The target is a toxin from Pseudomonadota, possibly a single domain of it: MRELVKRPRARQDLKDIWRYGFETWGETQADHYLAELDAGMALLREHPALGKARDELRPGYRCLQINEHLVYYLVTPSVIRIVRVLHVRMDPDRHSLSEKNGR

The starting binder is a nanobody, numbered sequentially along its chain: QVQLQESGGGLVQAGGSLRLSCAASGRTSKILINGWFRQAPGKEREFVAAIGGLGGSTNYADSVKGRFTISRDNAKNTVYLQMNSLKPEDTAVYYCAAVAKERNGGVEIYWGQGTQVTVSS

This is the structural model for those sequences.
């Protein structure tokens, strides 16, 4: 089974999602929303092709929607690499999929 | 622990319909995502459909979009897969899955035993 790893920017995306959820709905709902994202990412370890191919954005990229967010990821022989987690209303071309720590 | 039991499989002619059910028992309040997968002889298991979240967000494999519908009845702890316009290529063992929160903060995937669907031409 492949290891699931997150780029620094994806970790920041998840932190921002939690913070928004906390401010909007409170801690319980924010924690639950993040648990649902974690559950979806766990399925990627079992079935890496679960998300749609998005080679038009960048070769090898795939995308899985969980609730209102899109999980962008890459698959290698040993890892599932989470690149970004963006709200469905966000334009991935405006939010660089290749950046590590910044915009 | 979560236990899953599929039902509703069988033999159907191409163009026909079937509805699969997946009954969950055990720690069902910890289930975050339900899904359906399938495996044809000699092939790897492939994703079919998933439902999760408070809003019941759904995801489908491209090969089944527009023909299959996943739904969930939380009062019955049961997930359904409505399969319409069936094709011989849909022949497979269908497995239901549940991704659940565990005590240690992680998640675990639980699988049913599978139900055979055979679509004849």
């Amino acid at each position: 089974m492949r290891e699931l790893v997150k780029r620094p920017r994806a970790r920041q995306d998840l932190k921002d999602i939690w913070r928004y959820g906390f401010e909007t709905w409170g801690e319980t709902q924010a924690d639950h929303y993040l648990a649902e994202l974690d559950a979806g990412m766990a399925l990627l370890r079992e079935h890496p092709a679960l998300g749609k191919a998005r080679d038009e954005l960048r070769p090898g990229y795939r995308c899985l929607q969980i609730n209102e967010h899109l999980v962008y990821y890459l698959v290698t022989p040993s890892v599932i690499r989470i690149v970004r987690v963006l709200h469905v209303r966000m334009d991935p071309d405006r939010h660089s999929l290749s950046e590590k720590n910044g915009r | 622990q979560v236990q899953l039991q599929e039902s509703g499989g069988g033999l159907v002619q191409a163009g026909g319909s079937l509805r699969l059910s997946c009954a969950a028992s055990g720690r069902t309040s910890k289930i975050l995502i339900n899904g359906w997968f399938r495996q044809a002889p000699g092939k790897e298991r492939e994703f079919v459909a998933a439902i999760g979240g408070l809003g019941g967000s759904t995801n489908y494999a491209d090969s089944v979009k527009g023909r299959f519908t996943i739904s969930r009845d939380n009062a019955k702890n049961t997930v359904y897969l409505q399969m319409n316009s069936l094709k011989p290529e849909d022949t497979a063992v269908y497995y239901c899955a549940a991704v659940a929160k565990e005590r240690n903060g992680g998640v675990e995937i639980y699988w049913g035993q599978g139900t055979q669907v055979t679509v004849s031409s």

All structures and binding outcomes described here are computed predictions, and none comes from an experiment.

The first mutant combines L54F in CDR2 with V99I in CDR3 and scores above the starting design. Leu54 lay against the target's His32, whereas Phe54 settles among the target's Leu43, Leu50 and Leu64, a greasy patch suited to an aromatic ring. Ile99 keeps the valine's contacts with the target's Ala39 and Leu43. Either swap could account for the gain, and both carry forward in the new incumbent.

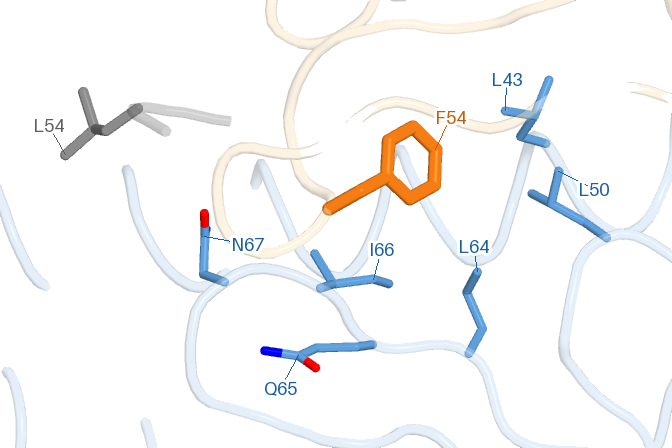
L54F near the target's Leu43, Leu50 and Leu64, with the old binder laid onto the new pose; the old side chain is gray, the new one orange and target residues blue. These views use one predicted model apiece and draw its polar contacts as dashes; some don't hold up in repeat predictions, and the text doesn't count them.

With L32A in CDR1 and F54S, predicted affinity falls. Ser54 gives up the leucine patch and only grazes the target's Glu36, while the binder's Ala32 keeps the target's Ala35 and trades Ala39 for Glu36. A new salt bridge from the binder's Lys101 to the target's Asp38 apparently cannot make up for the lost packing.

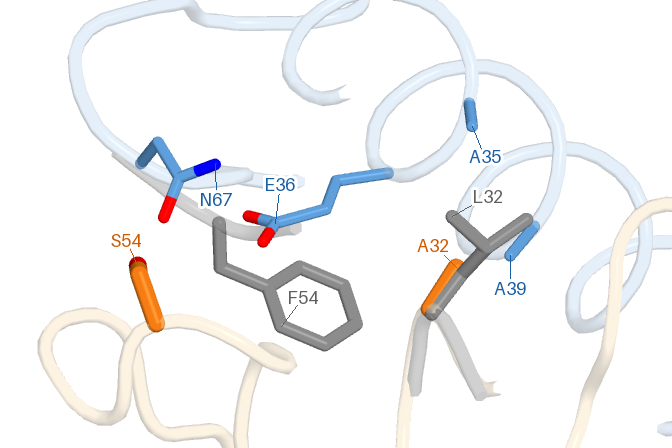
F54S and L32A near the target's Ala35, Glu36 and Ala39, with the old binder laid onto the new pose.

G55S in CDR2 and V107Y in CDR3 together score below the incumbent. Ser55 hydrogen-bonds to the target's Glu36 and Asn67, and Tyr107 extends the valine's reach to the target's Ala42. However, the pose shifts and framework Phe37 loses the target's Leu43 and Glu46, which may outweigh these local gains.

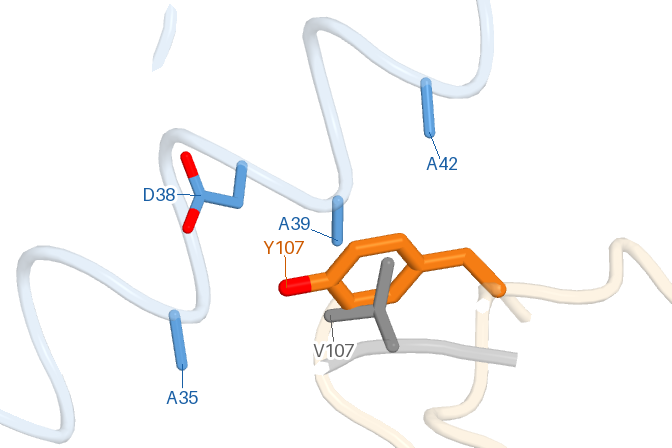
V107Y beside the target's Asp38, Ala39 and Ala42.

F54Y with the reversion I99V is predicted to impair binding. Tyr54 leaves the leucine patch for the target's Gln29, with a backbone hydrogen bond to Glu36, perhaps because its hydroxyl is costly to bury. Val99 touches the same residues as Ile99, but the binder's Phe37 loses the target's Leu43.

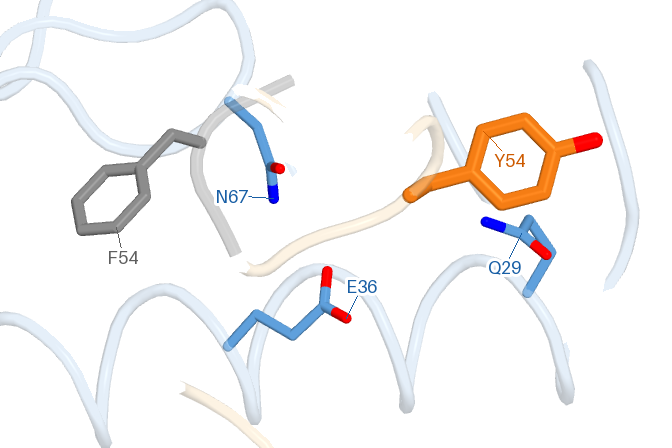
F54Y near the target's Gln29, Glu36 and Asn67, with the old binder laid onto the new pose.

The CDR2 pair F54I and N59E scores far below the incumbent. The binder can no longer be placed reliably, so its new contacts are unknown. Phe54 and Asn59 both touched the target's Leu50, and losing a ring while bringing a charge to that nonpolar surface is a plausible cause.

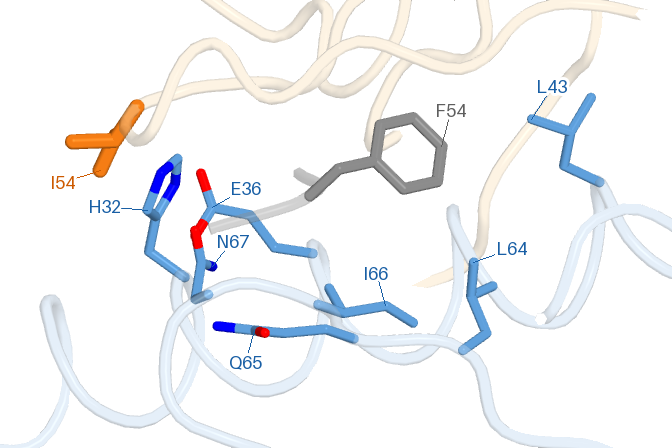
F54I laid onto the earlier design's pose, near the target's Leu43, Leu64 and Ile66.

Predicted affinity rises with N59L and the CDR3 swap I109W. Leu59 adds the target's Leu64 to the asparagine's contact with Leu50. Trp109 spans the target's Leu43 and Glu46, where the isoleucine reached only Glu46. Both swaps cover more hydrophobic surface, a likely source of the gain, and both join the incumbent.

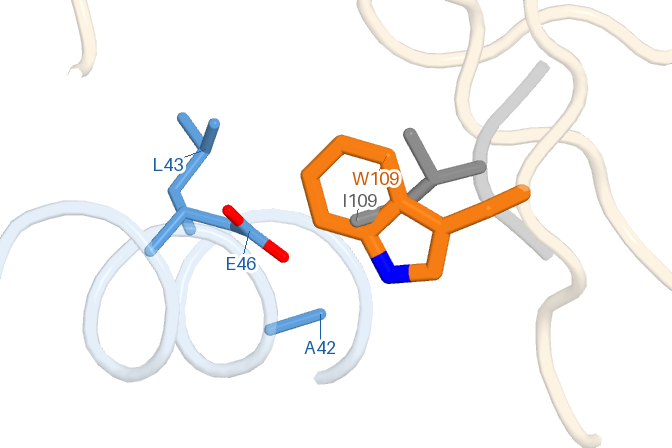
I109W beside the target's Ala42, Leu43 and Glu46.

When I33V in CDR1 accompanies F54L, predicted affinity falls steeply. Val33 still meets the target's Ala39. Phe54, which in this incumbent rests on the target's Ile66, gives way to a leucine that merely brushes His32 and Glu36, and the binder's Leu59 loses the target's Leu50. The contacts suggest a loosened CDR2, though a cost from Val33 cannot be excluded.

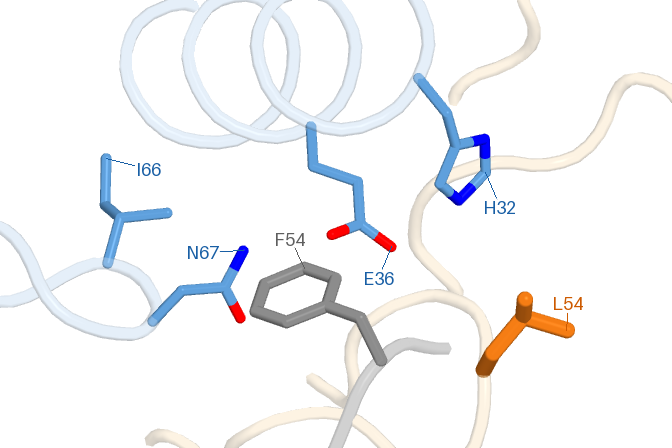
F54L among the target's His32, Glu36, Ile66 and Asn67.

The next mutant pairs L32A with G55S and is predicted to improve binding. The binder's Ala32 keeps the target's Ala35 but releases Ala39. Ser55 hydrogen-bonds to the target's Glu36 through both backbone and side chain, where glycine made no lasting contact. Phe54 moves from the target's Ile66 to His32 and Glu36, adding its own backbone bond to Glu36. Both swaps are kept. Each appeared earlier in a losing mutant, so their value probably depends on the surrounding residues.

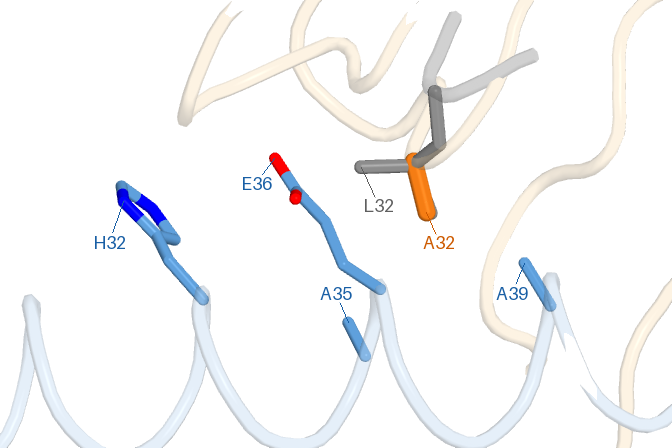
L32A near the target's His32, Ala35, Glu36 and Ala39.

L59N with G106S in CDR3 leaves predicted affinity about the same, and the incumbent stays. Asn59 only skims the target's Leu64 and Gln65, where leucine covered Leu50 and Leu64, and neither residue at 106 engages the target. The binder's Ile33 gains the target's Leu43, which may offset the loss.

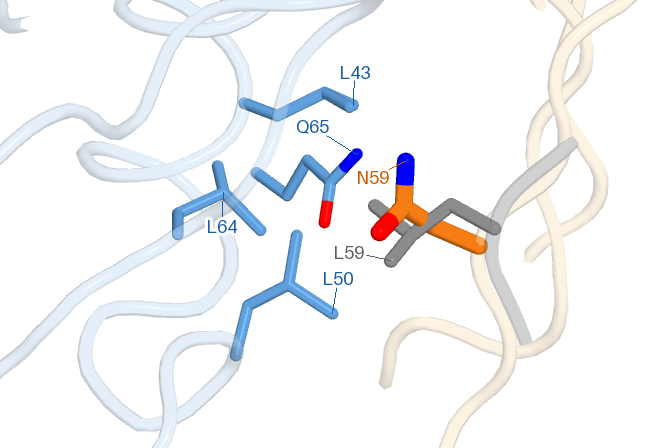
L59N near the target's Leu50, Leu64 and Gln65.

I33P and I99L are predicted to impair binding severely. Pro33 loses the isoleucine's contact with the target's Ala39, and the binder adopts a different pose, in which Leu99 keeps Ala39 but exchanges Leu43 for Glu36 and Ile66. Proline may distort CDR1, or leucine's different branching may fit the target helix poorly.

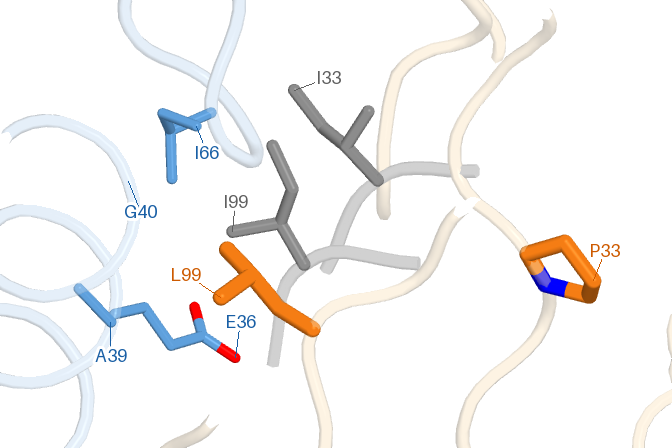
I99L and I33P near the target's Glu36, Ala39 and Ile66, with the old binder laid onto the new pose.

At the same positions, I33H and I99T also score far below the incumbent. The binder's His33 touches the target's Glu36 as well as Ala39, but Thr99 loses Leu43 and hardly reaches Ala39. The binder's Leu59 also parts from the target's Leu64. Polar side chains seem a poor match for this nonpolar stretch of helix.

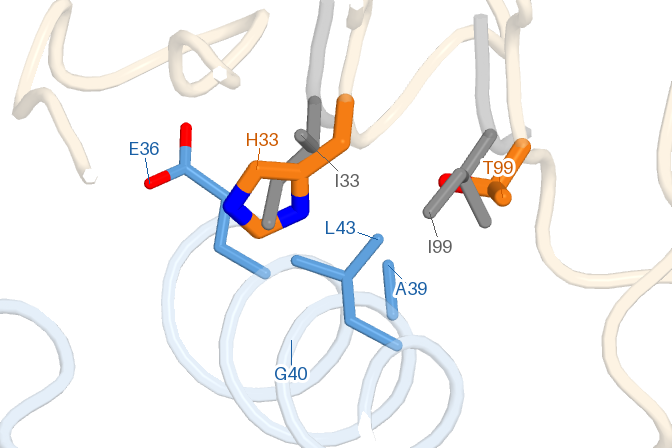
I33H and I99T facing the target's Glu36, Ala39 and Leu43.

A large fall in predicted affinity follows F54H with S55D. His54 makes only glancing contact with the target's Glu36 and Asn67, in place of the phenylalanine's packing and backbone bond. Asp55 forfeits the serine's bonds to Glu36 and sits near the target's Glu68, where the like charges probably repel.

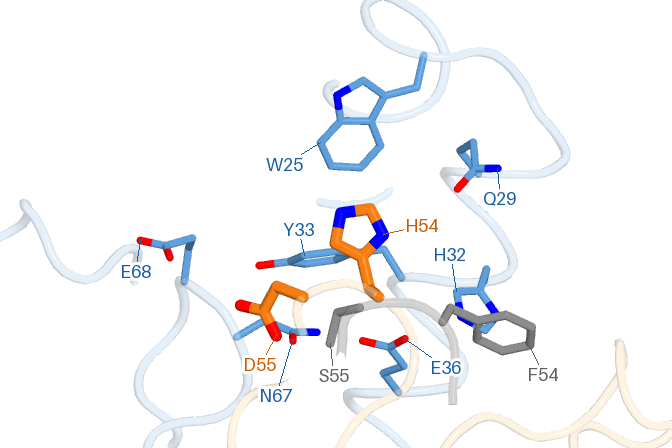
F54H and S55D near the target's His32, Glu36, Asn67 and Glu68.

K30R in CDR1 and A100T in CDR3 score above the incumbent and carry forward. Neither position touches the target consistently, before or after. The binder's Ser55 gains a hydrogen bond to the target's Asn67, so the swaps may act through loop shape, but their own contacts do not explain the result.

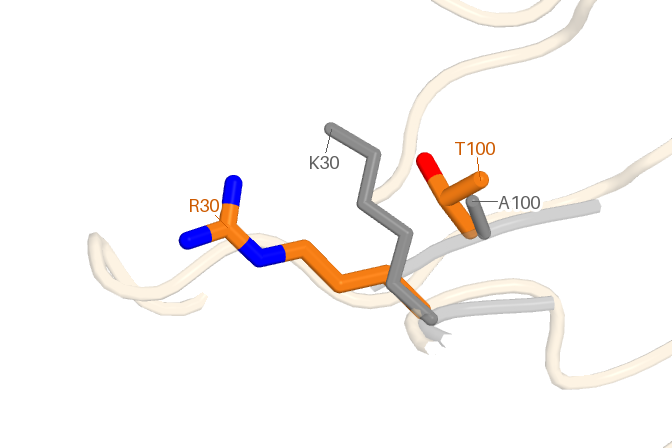
K30R and A100T, with no target residue close enough to be drawn.

G53W in CDR2 with E108Y in CDR3 scores level with the incumbent and is not adopted. Trp53 bonds to the target's Glu36, which glycine scarcely reached, but does so through its backbone, and its ring gains no packing. Position 108 stays out of steady contact, and Ser55 loses its bond to the target's Asn67.

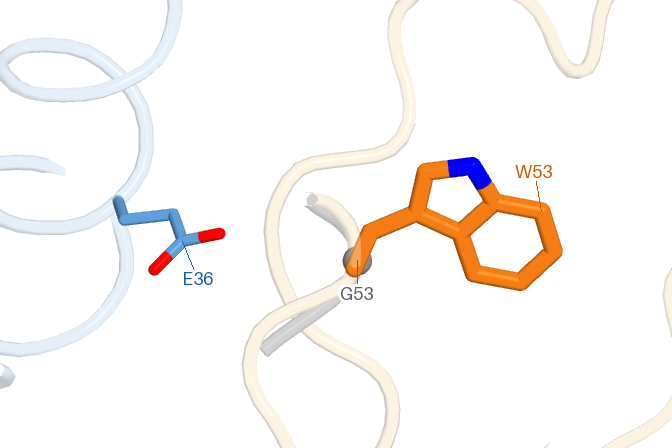
G53W beside the target's Glu36.

Predicted affinity falls with F54P and L59F. Pro54 still lies against the target's His32 and Glu36 but loses the backbone bond to Glu36, consistent with proline's lack of an amide hydrogen. Phe59 reaches the same target leucines as Leu59. The binder's Ser55 and Ser57 lose their bonds to the target's Asn67, and Ile99 loses Leu43, suggesting a disturbance beyond the swapped positions.

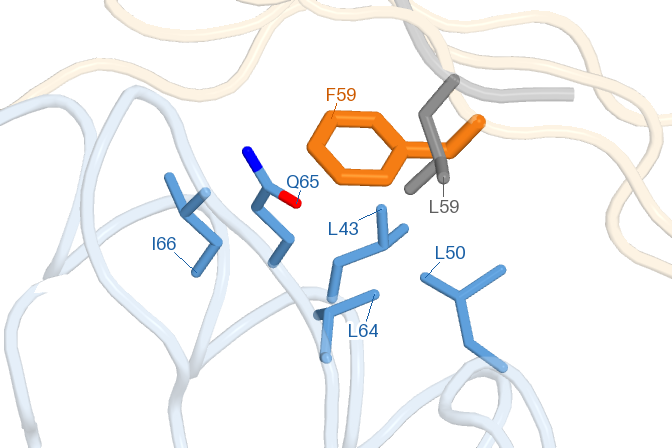
L59F near the target's Leu43, Leu50 and Leu64.

L59N with V107I makes no clear difference to predicted binding. Asn59 again only skims the target's Leu64 and Gln65, and Ile107 rests on Asp38 as valine did. Ser55 and Ser57 lose their bonds to the target's Asn67, so neither those bonds nor Leu59 appears essential in this setting.

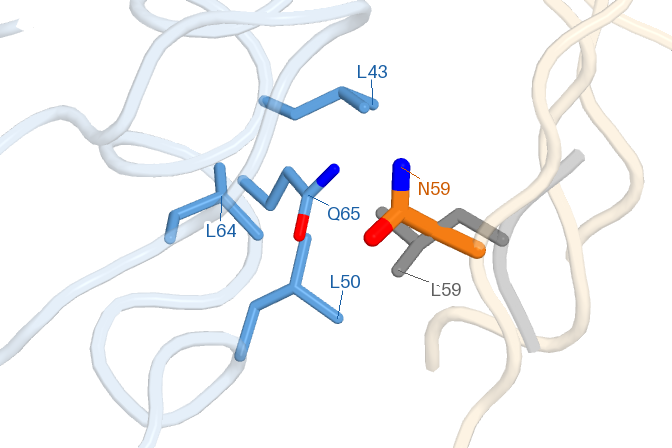
L59N beside the target's Leu50, Leu64 and Gln65.

Combining V107I with E108Y likewise leaves predicted affinity essentially unchanged. Ile107 finds no partner beyond the target's Asp38, Tyr108 makes no persistent contact, and Ser55 loses its bond to the target's Asn67. The added bulk seems to bring nothing, and the incumbent stands.

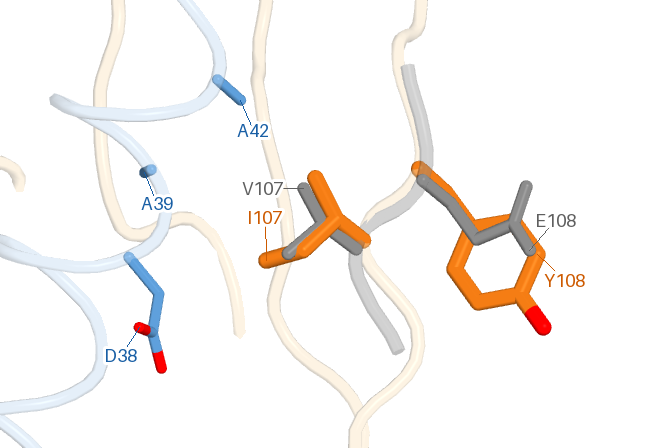
V107I and E108Y near the target's Asp38, Ala39 and Ala42.

The best design carries K30R, L32A, L54F, G55S, N59L, V99I, A100T and I109W. It scores far above the start, and its interface is predicted with confidence: QVQLQESGGGLVQAGGSLRLSCAASGRTSRIAINGWFRQAPGKEREFVAAIGGFSGSTLYADSVKGRFTISRDNAKNTVYLQMNSLKPEDTAVYYCAAITKERNGGVEWYWGQGTQVTVSS

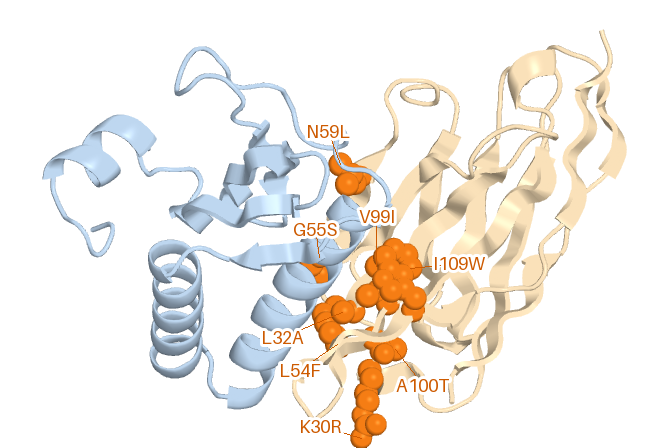
The final complex, with the target pale blue, the binder pale orange and side chains that differ from the start as orange spheres.

The predictions favor a binder that covers the target's nonpolar helix face with hydrophobic side chains: a small Ala32 against Ala35, Ile33 against Ala39, Ile99 across Ala39 and Leu43, and a broad Trp109 over Ala42, Leu43 and Glu46. Framework Phe37 and Phe47 continue this surface onto the target's His47 and Leu50. In CDR2 they favor Phe54, which ends up against the target's His32 and Glu36, followed by a small, neutral Ser55 that hydrogen-bonds to Glu36. The binder's Lys101 supplies a positive partner for the target's Asp38. Positions 59 and 107 appear more tolerant, accepting leucine or asparagine and valine or isoleucine, respectively.

Because swaps come in pairs, individual effects remain inferences, but every mutant that replaces Phe54, Ile33 or Ile99 scores lower. The predictions also argue against proline at 33 or 54, polar residues over the target's Ala39 and Leu43, and acidic side chains near its Leu50 or Glu68.